Researcher: The target is the PTS system fructose IIA component from Erysipelotrichales.

Target sequence: MIGLVVATHGSLAEAFVDSGRLIVGNIGNVAQLGLFHGDSIEQFEIKIRRAIEQTDEGDGVIVLTDLLGGSPCNVSARAIGSLYKDRKLECFYGINLPIFLEAVTSRSFMDFDQLKEHMEKIFQDTYGVLSSKIRYSACEE

Starting nanobody: DVQLQASGGGSVQAGGSLRLSCVASQNLDFFLSLGWYRQVPGSQRERVALIYGKNTDYAGSVEGRFTISRDNAKNSIYLQMNNLKPEDSAVYYCRALSDGEYWGQGTQVTVSS

Predicted complex (target, then binder):
């Protein structure tokens, strides 16, 4: 099973996993890591590297992170760069709950390259403006 | 709570065709992804076809023979199965992902030599 490492500012990683369990039930082979005020960036990198190693069952690992250019993303890039030769690794930034759920549920039916391509393609369908889907005055449908 | 009802299975000779249907209890636009999976007794479920946004995706073993489609007005997805082979014999399940992972009850497809 493809490993997932959620690495974010603060409690966001924990919240993704908690919401995921609420919606789809048990979630295995997922690591959650939050960077809090006062944390060592160097120690956070070590945690991400260990999480990649611990979640890699031989099928690859996808890192899910929040802000592009934020410390969780930058440290994930460094960790991937140091482990890439021996592993299938990729990082998605700017994640949301739909892309997290899609990754968690689809990895049972896809290999690493298939899941990576699927996530790239479906990402644009995970956000939008609600008025493009429905009218707020539903009585006049 | 989402309900999915799969239908259209049956027995056909090799080279034949079947069309599977899955009716959802809500508008298809509220699902992130929709698809068909199949299972042979004693094996894991396997992906057959997915539809999400404007994209489709197929297992290599069915590409060129199977076509997934949707009809939003009927809250339905379909699997057109052409040039059926004995290897295609399985229970076929539809799946939808939204505020939960939802599965249809399955429909049996049997392809004889």
């Amino acid at each position: 099973m493809i490993g997932l490492v959620v690495a974010t500012h603060g409690s966001l990683a924990e919240a993704f996993v908690d919401s995921g369990r609420l919606i789809v039930g048990n979630i295995g082979n997922v690591a959650q890591l939050g960077l809090f005020h006062g944390d060592s960036i160097e120690q956070f990198e070590i945690k991400i590297r260990r999480a990649i190693e611990q979640t890699d069952e031989g099928d690859g690992v996808i890192v899910l992170t929040d802000l592009l250019g934020g410390s969780p993303c930058n440290v994930s890039a460094r960790a991937i760069g140091s482990l890439y030769k021996d592993r299938k690794l990729e990082c998605f930034y700017g994640i949301n709950l739909p892309i997290f759920l899609e990754a968690v549920t689809s990895r049972s039916f896809m290999d690493f390259d298939q899941l990576k391509e699927h996530m790239e393609k479906i990402f644009q369908d995970t956000y939008g403006v609600l008025s493009s889907k429905i009218r707020y005055s539903a009585c006049e449908e | 709570d989402v309900q999915l009802q799969a239908s259209g299975g049956g027995s056909v000779q090799a080279g034949g065709s079947l069309r599977l249907s899955c009716v959802a209890s809500q508008n298809l636009d509220f699902f992130l992804s929709l698809g068909w999976y199949r299972q042979v007794p004693g094996s894991q479920r396997e992906r057959v076809a997915l539809i999400y946004g404007k994209n489709t995706d197929y297992a290599g073993s069915v590409e060129g023979r199977f076509t997934i489609s949707r009809d939003n007005a009927k809250n339905s997805i379909y699997l057109q199965m052409n040039n059926l082979k004995p290897e295609d014999s399985a229970v076929y399940y539809c799946r939808a992902l939204s505020d939960g992972e939802y599965w249809g009850q399955g429909t049996q497809v049997t392809v004889s030599s």

Modeller: All structures and binding effects discussed here are computed, and none is measured.

Researcher: Numbering sequentially along each chain, what happens with p.Leu32Phe/p.Tyr52Gly, in the nanobody's CDR1 and CDR2?

Modeller: The pair is predicted to destabilize the complex severely. Leu32 originally lies against the target's Pro98, Glu102, Ile122, Asp125 and Thr126, whereas phenylalanine reaches only target Pro98 and Leu101. Tyr52 covers target His118, Lys121 and Ile122, while glycine, lacking a side chain, merely grazes Asp125. Both positions lose nonpolar contact, so either could be responsible. The starting sequence remains the working design.

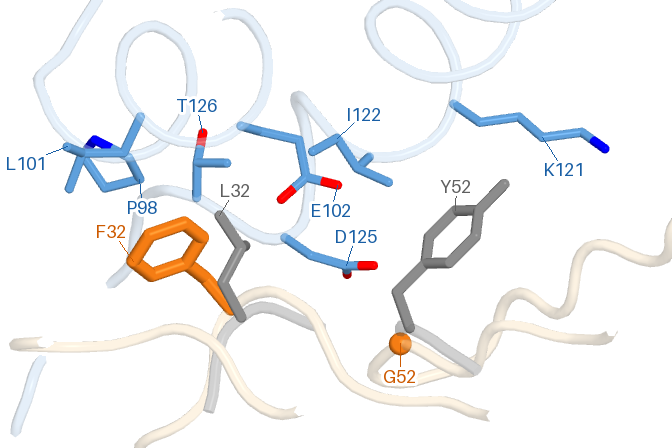
The p.Leu32Phe/p.Tyr52Gly mutations, with old side chains in gray, new ones in orange and target residues, including Pro98, Leu101 and Ile122, in blue. Throughout, dashed lines are the polar contacts of just the one model drawn; the text counts only contacts that most of the models share.

Researcher: What about p.Tyr52Phe/p.Leu97Ala, in CDR2 and CDR3?

Modeller: This mutant scores far below the working design. It cannot be placed reliably on the target, so its contacts are unknown. Tyr52 loses its hydroxyl, and Leu97 loses most of the side chain that rests on target Leu101 and Glu102. Their effects cannot be separated, and neither is kept.

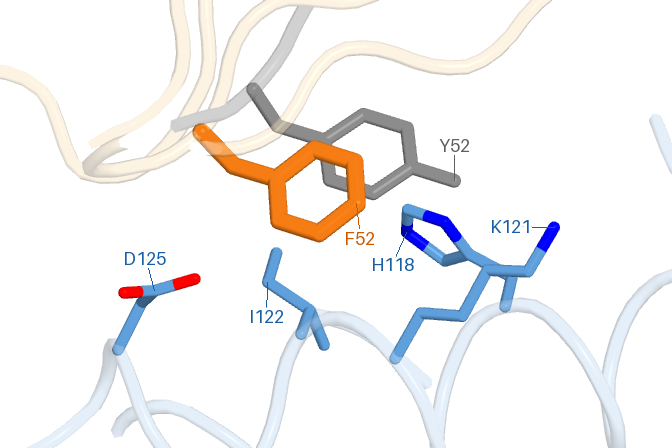
The p.Tyr52Phe mutation with target His118, Lys121, Ile122 and Asp125.

Researcher: And p.Tyr52His/p.Gly53Ser, side by side in CDR2?

Modeller: Predicted binding is reduced, and the pair is dropped. Histidine keeps target Ile122 and reaches Asp125, but gives up tyrosine's contacts with His118 and Lys121. Serine, like glycine, only brushes Asp125. The nanobody's Leu32 also loses target Glu102, Ile122 and Thr126, suggesting that a change in CDR2 can shift how CDR1 sits.

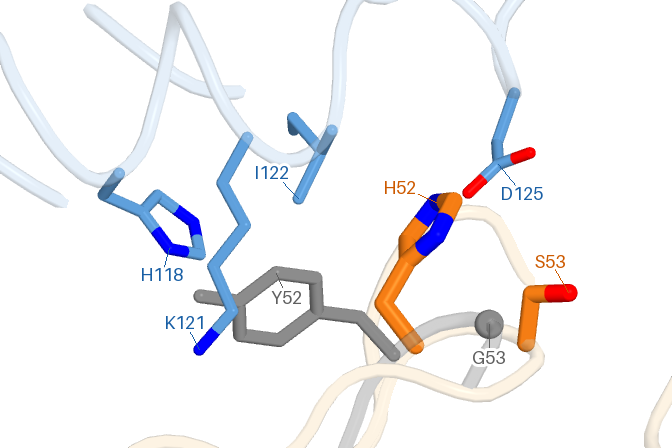
The p.Tyr52His/p.Gly53Ser mutations beside target His118, Lys121, Ile122 and Asp125.

Researcher: How does p.Asn55His, further along CDR2, fare?

Modeller: It is predicted to stabilize the complex and becomes the working design. Asparagine hardly reaches target Lys121. Histidine lies against Lys121 and Ile122 and hydrogen-bonds to the Lys121 backbone and to Asp125. Its ring offers both a flat surface and polar nitrogens, which probably suits this mixed patch.

Elsewhere, the nanobody's framework Arg47 gains a hydrogen bond to the backbone of target Phe109, and Tyr52 picks up target Glu102 and Thr126. Leu32 loses Glu102, Ile122 and Thr126, as in the previous mutant, so that loss alone does not decide an outcome.

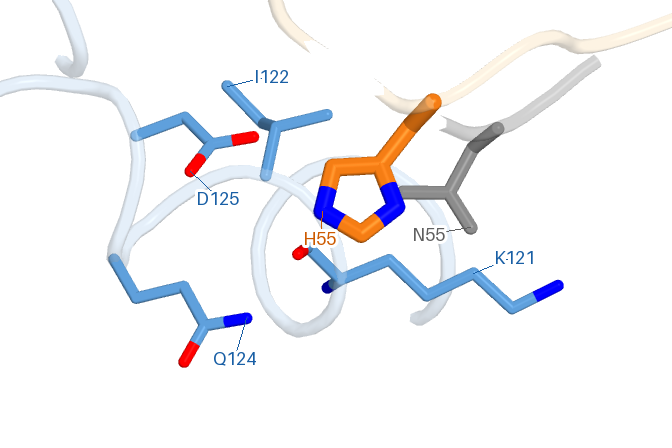
The p.Asn55His mutation with target Lys121, Ile122, Gln124 and Asp125.

Researcher: What does p.Lys54His do next door?

Modeller: Predicted binding is essentially unchanged, so Lys54 stays. Both residues hydrogen-bond to target Asp125 through their own backbone, and only lysine also rests against it. The backbone bond may be what matters here, since it survives the swap.

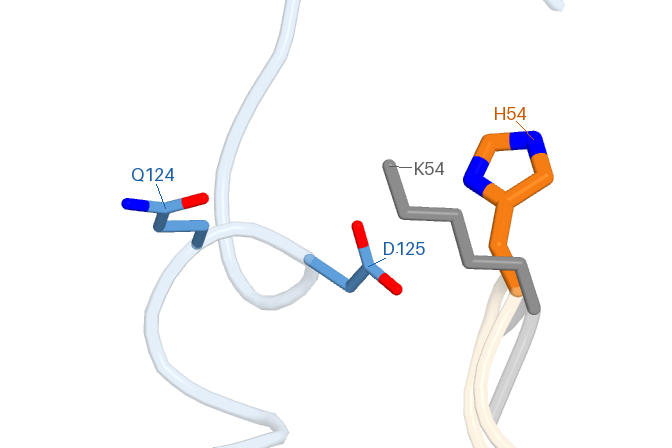
The p.Lys54His mutation near target Gln124 and Asp125.

Researcher: What about p.Asp57Phe/p.Asp99Gly, which removes acidic side chains from CDR2 and CDR3?

Modeller: The combination is expected to hurt and is not kept. Asp57 only skims target Met110 and His118, while phenylalanine spreads across His118, Lys121 and Ile122. Position 99 stays at the fringe of target Ile23.

However, the nanobody's His55 loses Ile122. Its Arg47 trades the Phe109 backbone bond and Met110 contact for a salt bridge to target Glu102 and a hydrogen bond to Ser106. The new ring may compete with His55 for the same surface, though glycine could also loosen CDR3.

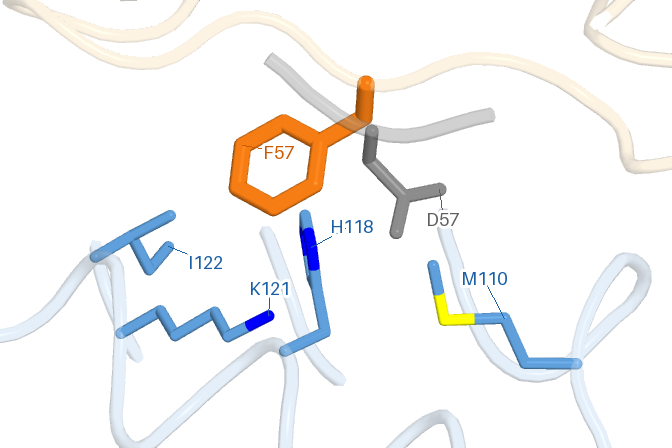
The p.Asp57Phe mutation with target Met110, His118, Lys121 and Ile122.

Researcher: And p.Glu101Leu in the nanobody's CDR3?

Modeller: This mutant is expected to be a stronger binder, and it is carried forward. In the working design, glutamate makes only glancing contact with target Ile23, Val24 and Thr105. Leucine settles against Val24, and the nanobody's Leu97 gains contact with the target's own Leu101. The nanobody's Arg95 moves its hydrogen bond from the side chain of target Thr105 to its backbone. Removing a charge beside this largely nonpolar patch plausibly makes it easier to bury.

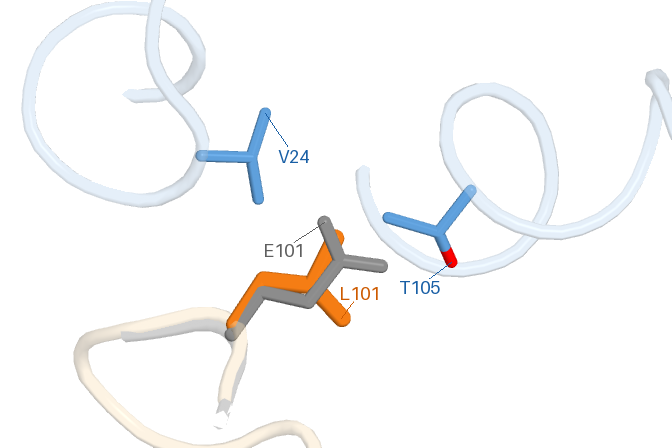
The p.Glu101Leu mutation beside target Val24 and Thr105.

Researcher: Back in CDR2, what does p.Gly53Leu do?

Modeller: Predicted binding is sharply reduced, so glycine stays. Leucine presses against target Asp125 and Thr126, where glycine scarcely meets Asp125. The nanobody's Lys54 gains a salt bridge to Asp125, and Tyr52 gains target His118. But Tyr52 loses Asp125 and Thr126, and Leu97 loses target Leu101. The added bulk may displace Tyr52, or the loop may need glycine's backbone freedom.

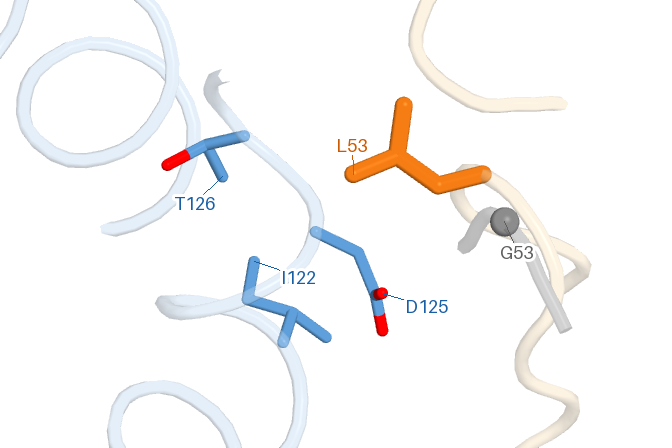
The p.Gly53Leu mutation with target Ile122, Asp125 and Thr126.

Researcher: What about the combination p.Tyr52Phe/p.Gly53Leu?

Modeller: It also scores far below the working design and is set aside. Phenylalanine keeps target Glu102, Ile122 and Thr126 and exchanges Asp125 for Pro98. Leu53 again occupies Asp125 and Thr126, and the Lys54 salt bridge returns. The nanobody's Leu32 gains target Leu101 while Leu97 loses it, and His55 and Arg95 lose their bonds to the target backbone. Since p.Gly53Leu alone carries a large predicted penalty, this says little about phenylalanine except that it offers no rescue.

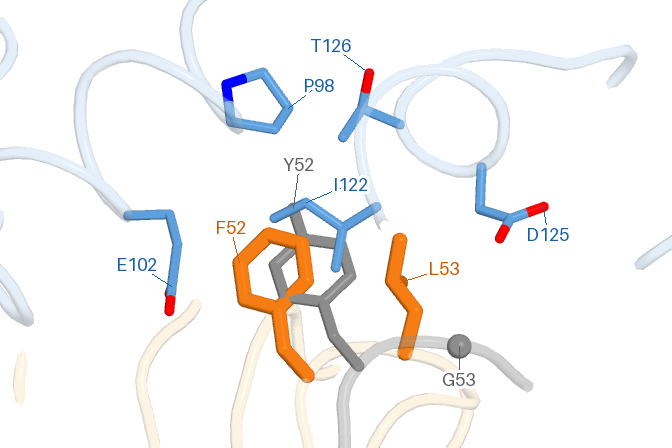
The p.Tyr52Phe/p.Gly53Leu mutations with target Pro98, Glu102, Ile122, Asp125 and Thr126.

Researcher: And p.Tyr52Asn on its own?

Modeller: It scores about level with the working design, which keeps tyrosine. The ring lies across target Glu102, Ile122, Asp125 and Thr126. Asparagine retains Ile122 and hydrogen-bonds to Glu102. A well-placed polar bond seems to compensate for the smaller surface, so an aromatic ring does not appear essential here.

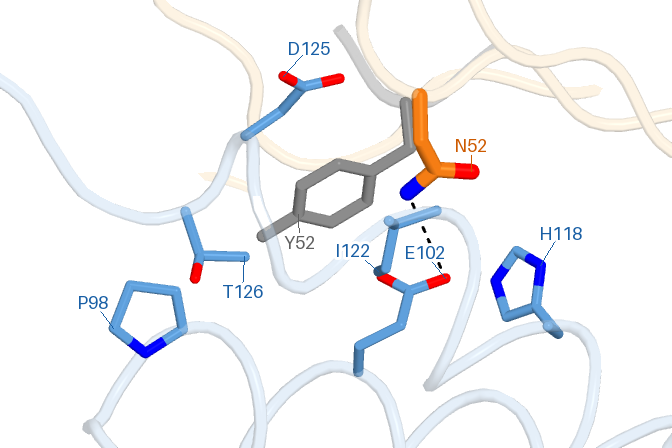
The p.Tyr52Asn mutation among target residues including Glu102, Ile122, Asp125 and Thr126.

Researcher: How does p.Leu34Met/p.Asp57Asn, in CDR1 and CDR2, compare?

Modeller: Predicted binding is improved, and both mutations enter the working design. Neither leucine nor methionine at 34 makes lasting contact with the target. Asn57 hydrogen-bonds to target His118, which aspartate only approaches. In CDR1, Ser33 gains side-chain and backbone hydrogen bonds to target Glu102, and Leu32 gains target Leu101, although Tyr52 in CDR2 loses Thr126.

The neutral amide may suit His118 better, and methionine may adjust CDR1 from within. Neither mutation appears alone, so neither can take the credit.

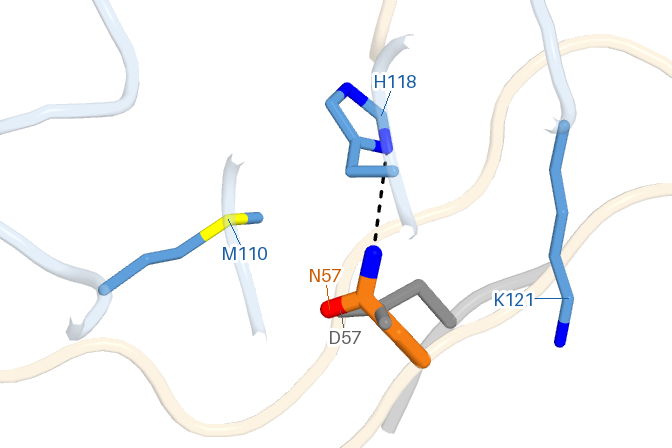
The p.Asp57Asn mutation with target Met110, His118 and Lys121.

Researcher: What happens with p.Tyr52Gln?

Modeller: This mutant is expected to be a much weaker binder, and tyrosine is retained. Of tyrosine's target partners Glu102, Ile122 and Asp125, glutamine keeps only Ile122. The nanobody also loses the Ser33 backbone bond to Glu102, Leu32's contact with target Leu101 and Leu50's with His118. Unlike asparagine, glutamine forms no bond to Glu102. Its extra carbon may misplace the amide, though the two are compared against different working designs.

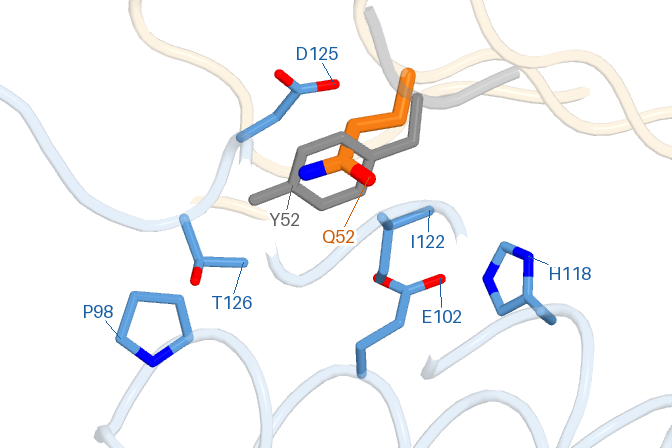
The p.Tyr52Gln mutation among target residues including Glu102, His118, Ile122 and Asp125.

Researcher: And p.Ser98Pro in CDR3?

Modeller: Proline is predicted to destabilize the complex greatly and is not adopted. Serine has only faint contact with target Ile23 and Leu101, and the mutant has no dependable modelled position, so contacts cannot explain the result. Proline restricts the backbone and removes an amide hydrogen, which might distort the loop carrying Arg95 and Leu97.

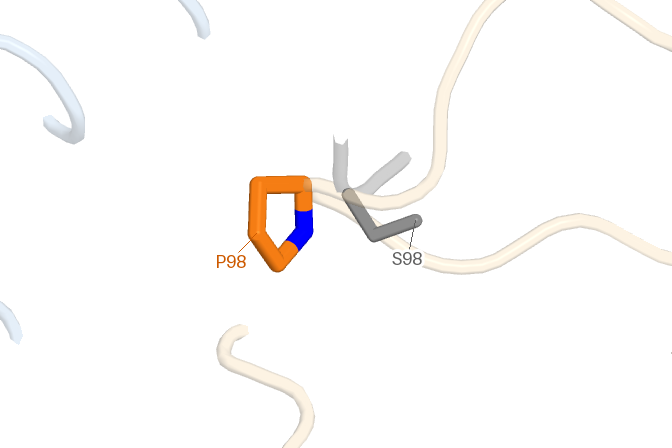
The p.Ser98Pro mutation, with no target residue near enough to be drawn.

Researcher: What about p.Leu101Phe in the same loop?

Modeller: It is expected to hurt considerably, so leucine stays. In the current working design, the nanobody's Leu101 rests on target Thr105, and phenylalanine does too. Leu50 loses target His118, but that hardly explains so large a change. Since leucine is preferred to both glutamate and phenylalanine, shape probably matters alongside nonpolar character.

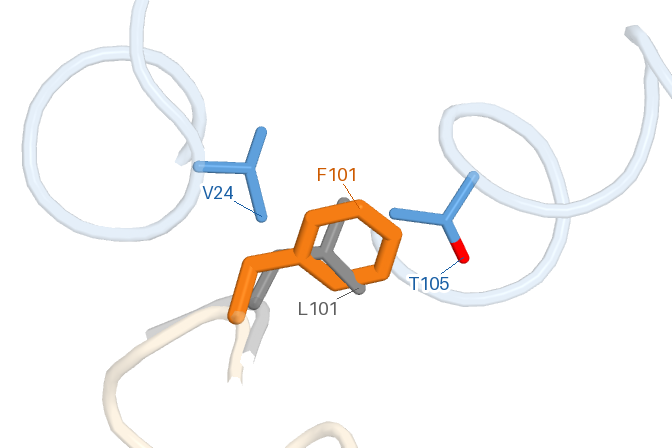
The p.Leu101Phe mutation beside target Val24 and Thr105.

Researcher: And its neighbour, p.Gly100Asp?

Modeller: That mutant scores below the working design and is dropped. Both residues sit just at the edge of target Ile23, but with aspartate the nanobody's Leu101 loses target Thr105 and Leu50 loses His118. A charge may be unwelcome beside this nonpolar patch, or the turn may favor glycine.

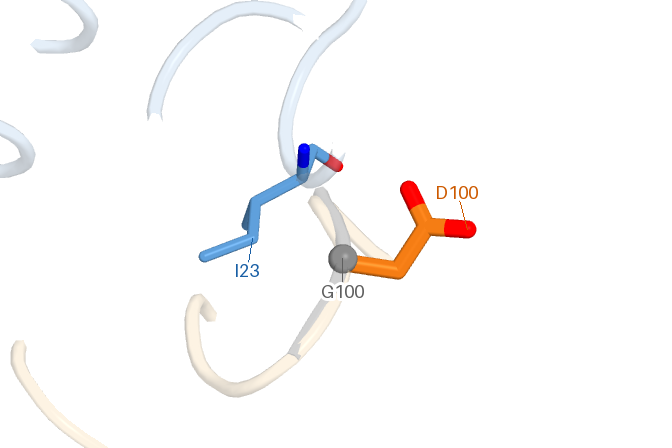
The p.Gly100Asp mutation near target Ile23.

Researcher: Which design comes out best overall?

Modeller: The one carrying p.Leu34Met/p.Asn55His/p.Asp57Asn/p.Glu101Leu. It is expected to be a much stronger binder than the starting nanobody, and its interface is modelled with confidence.

Final sequence: DVQLQASGGGSVQAGGSLRLSCVASQNLDFFLSMGWYRQVPGSQRERVALIYGKHTNYAGSVEGRFTISRDNAKNSIYLQMNNLKPEDSAVYYCRALSDGLYWGQGTQVTVSS

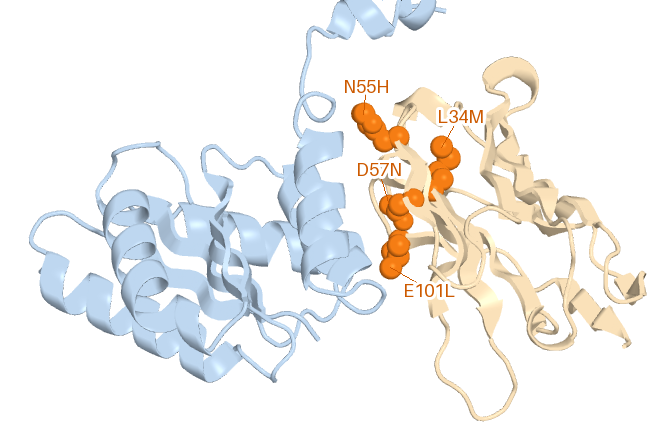
The whole final complex, with the target in pale blue, the nanobody in pale orange and side chains that differ from the start as orange spheres.

Researcher: So what does this target want from a binder?

Modeller: The predictions favor nonpolar contacts flanked by well-placed hydrogen bonds. Along target His118, Lys121, Ile122 and Asp125, they favor a polar ring at nanobody position 55, with Leu50 and Asn57 meeting His118, the asparagine supported only together with Met34. Position 52 favors a side chain that engages both target Glu102 and Ile122, as tyrosine and asparagine do.

Around target Pro98, Leu101, Glu102 and Thr105, the preferred design uses leucines at nanobody positions 32, 97 and 101, with Ser33 bonding to Glu102 and Arg95 to the Thr105 backbone. Framework Tyr37 and Arg47 meet target Phe109, Arg47 also reaches Met110 and Gln114, and the nanobody's Phe30 covers target Ile134, though these three nanobody positions are never varied.

In the nanobody, the predictions argue against glutamine at 52, leucine at 53, proline at 98, aspartate at 100, and glutamate or phenylalanine at 101. They also caution against adding bulk for new contacts when it costs the neighbouring residues theirs.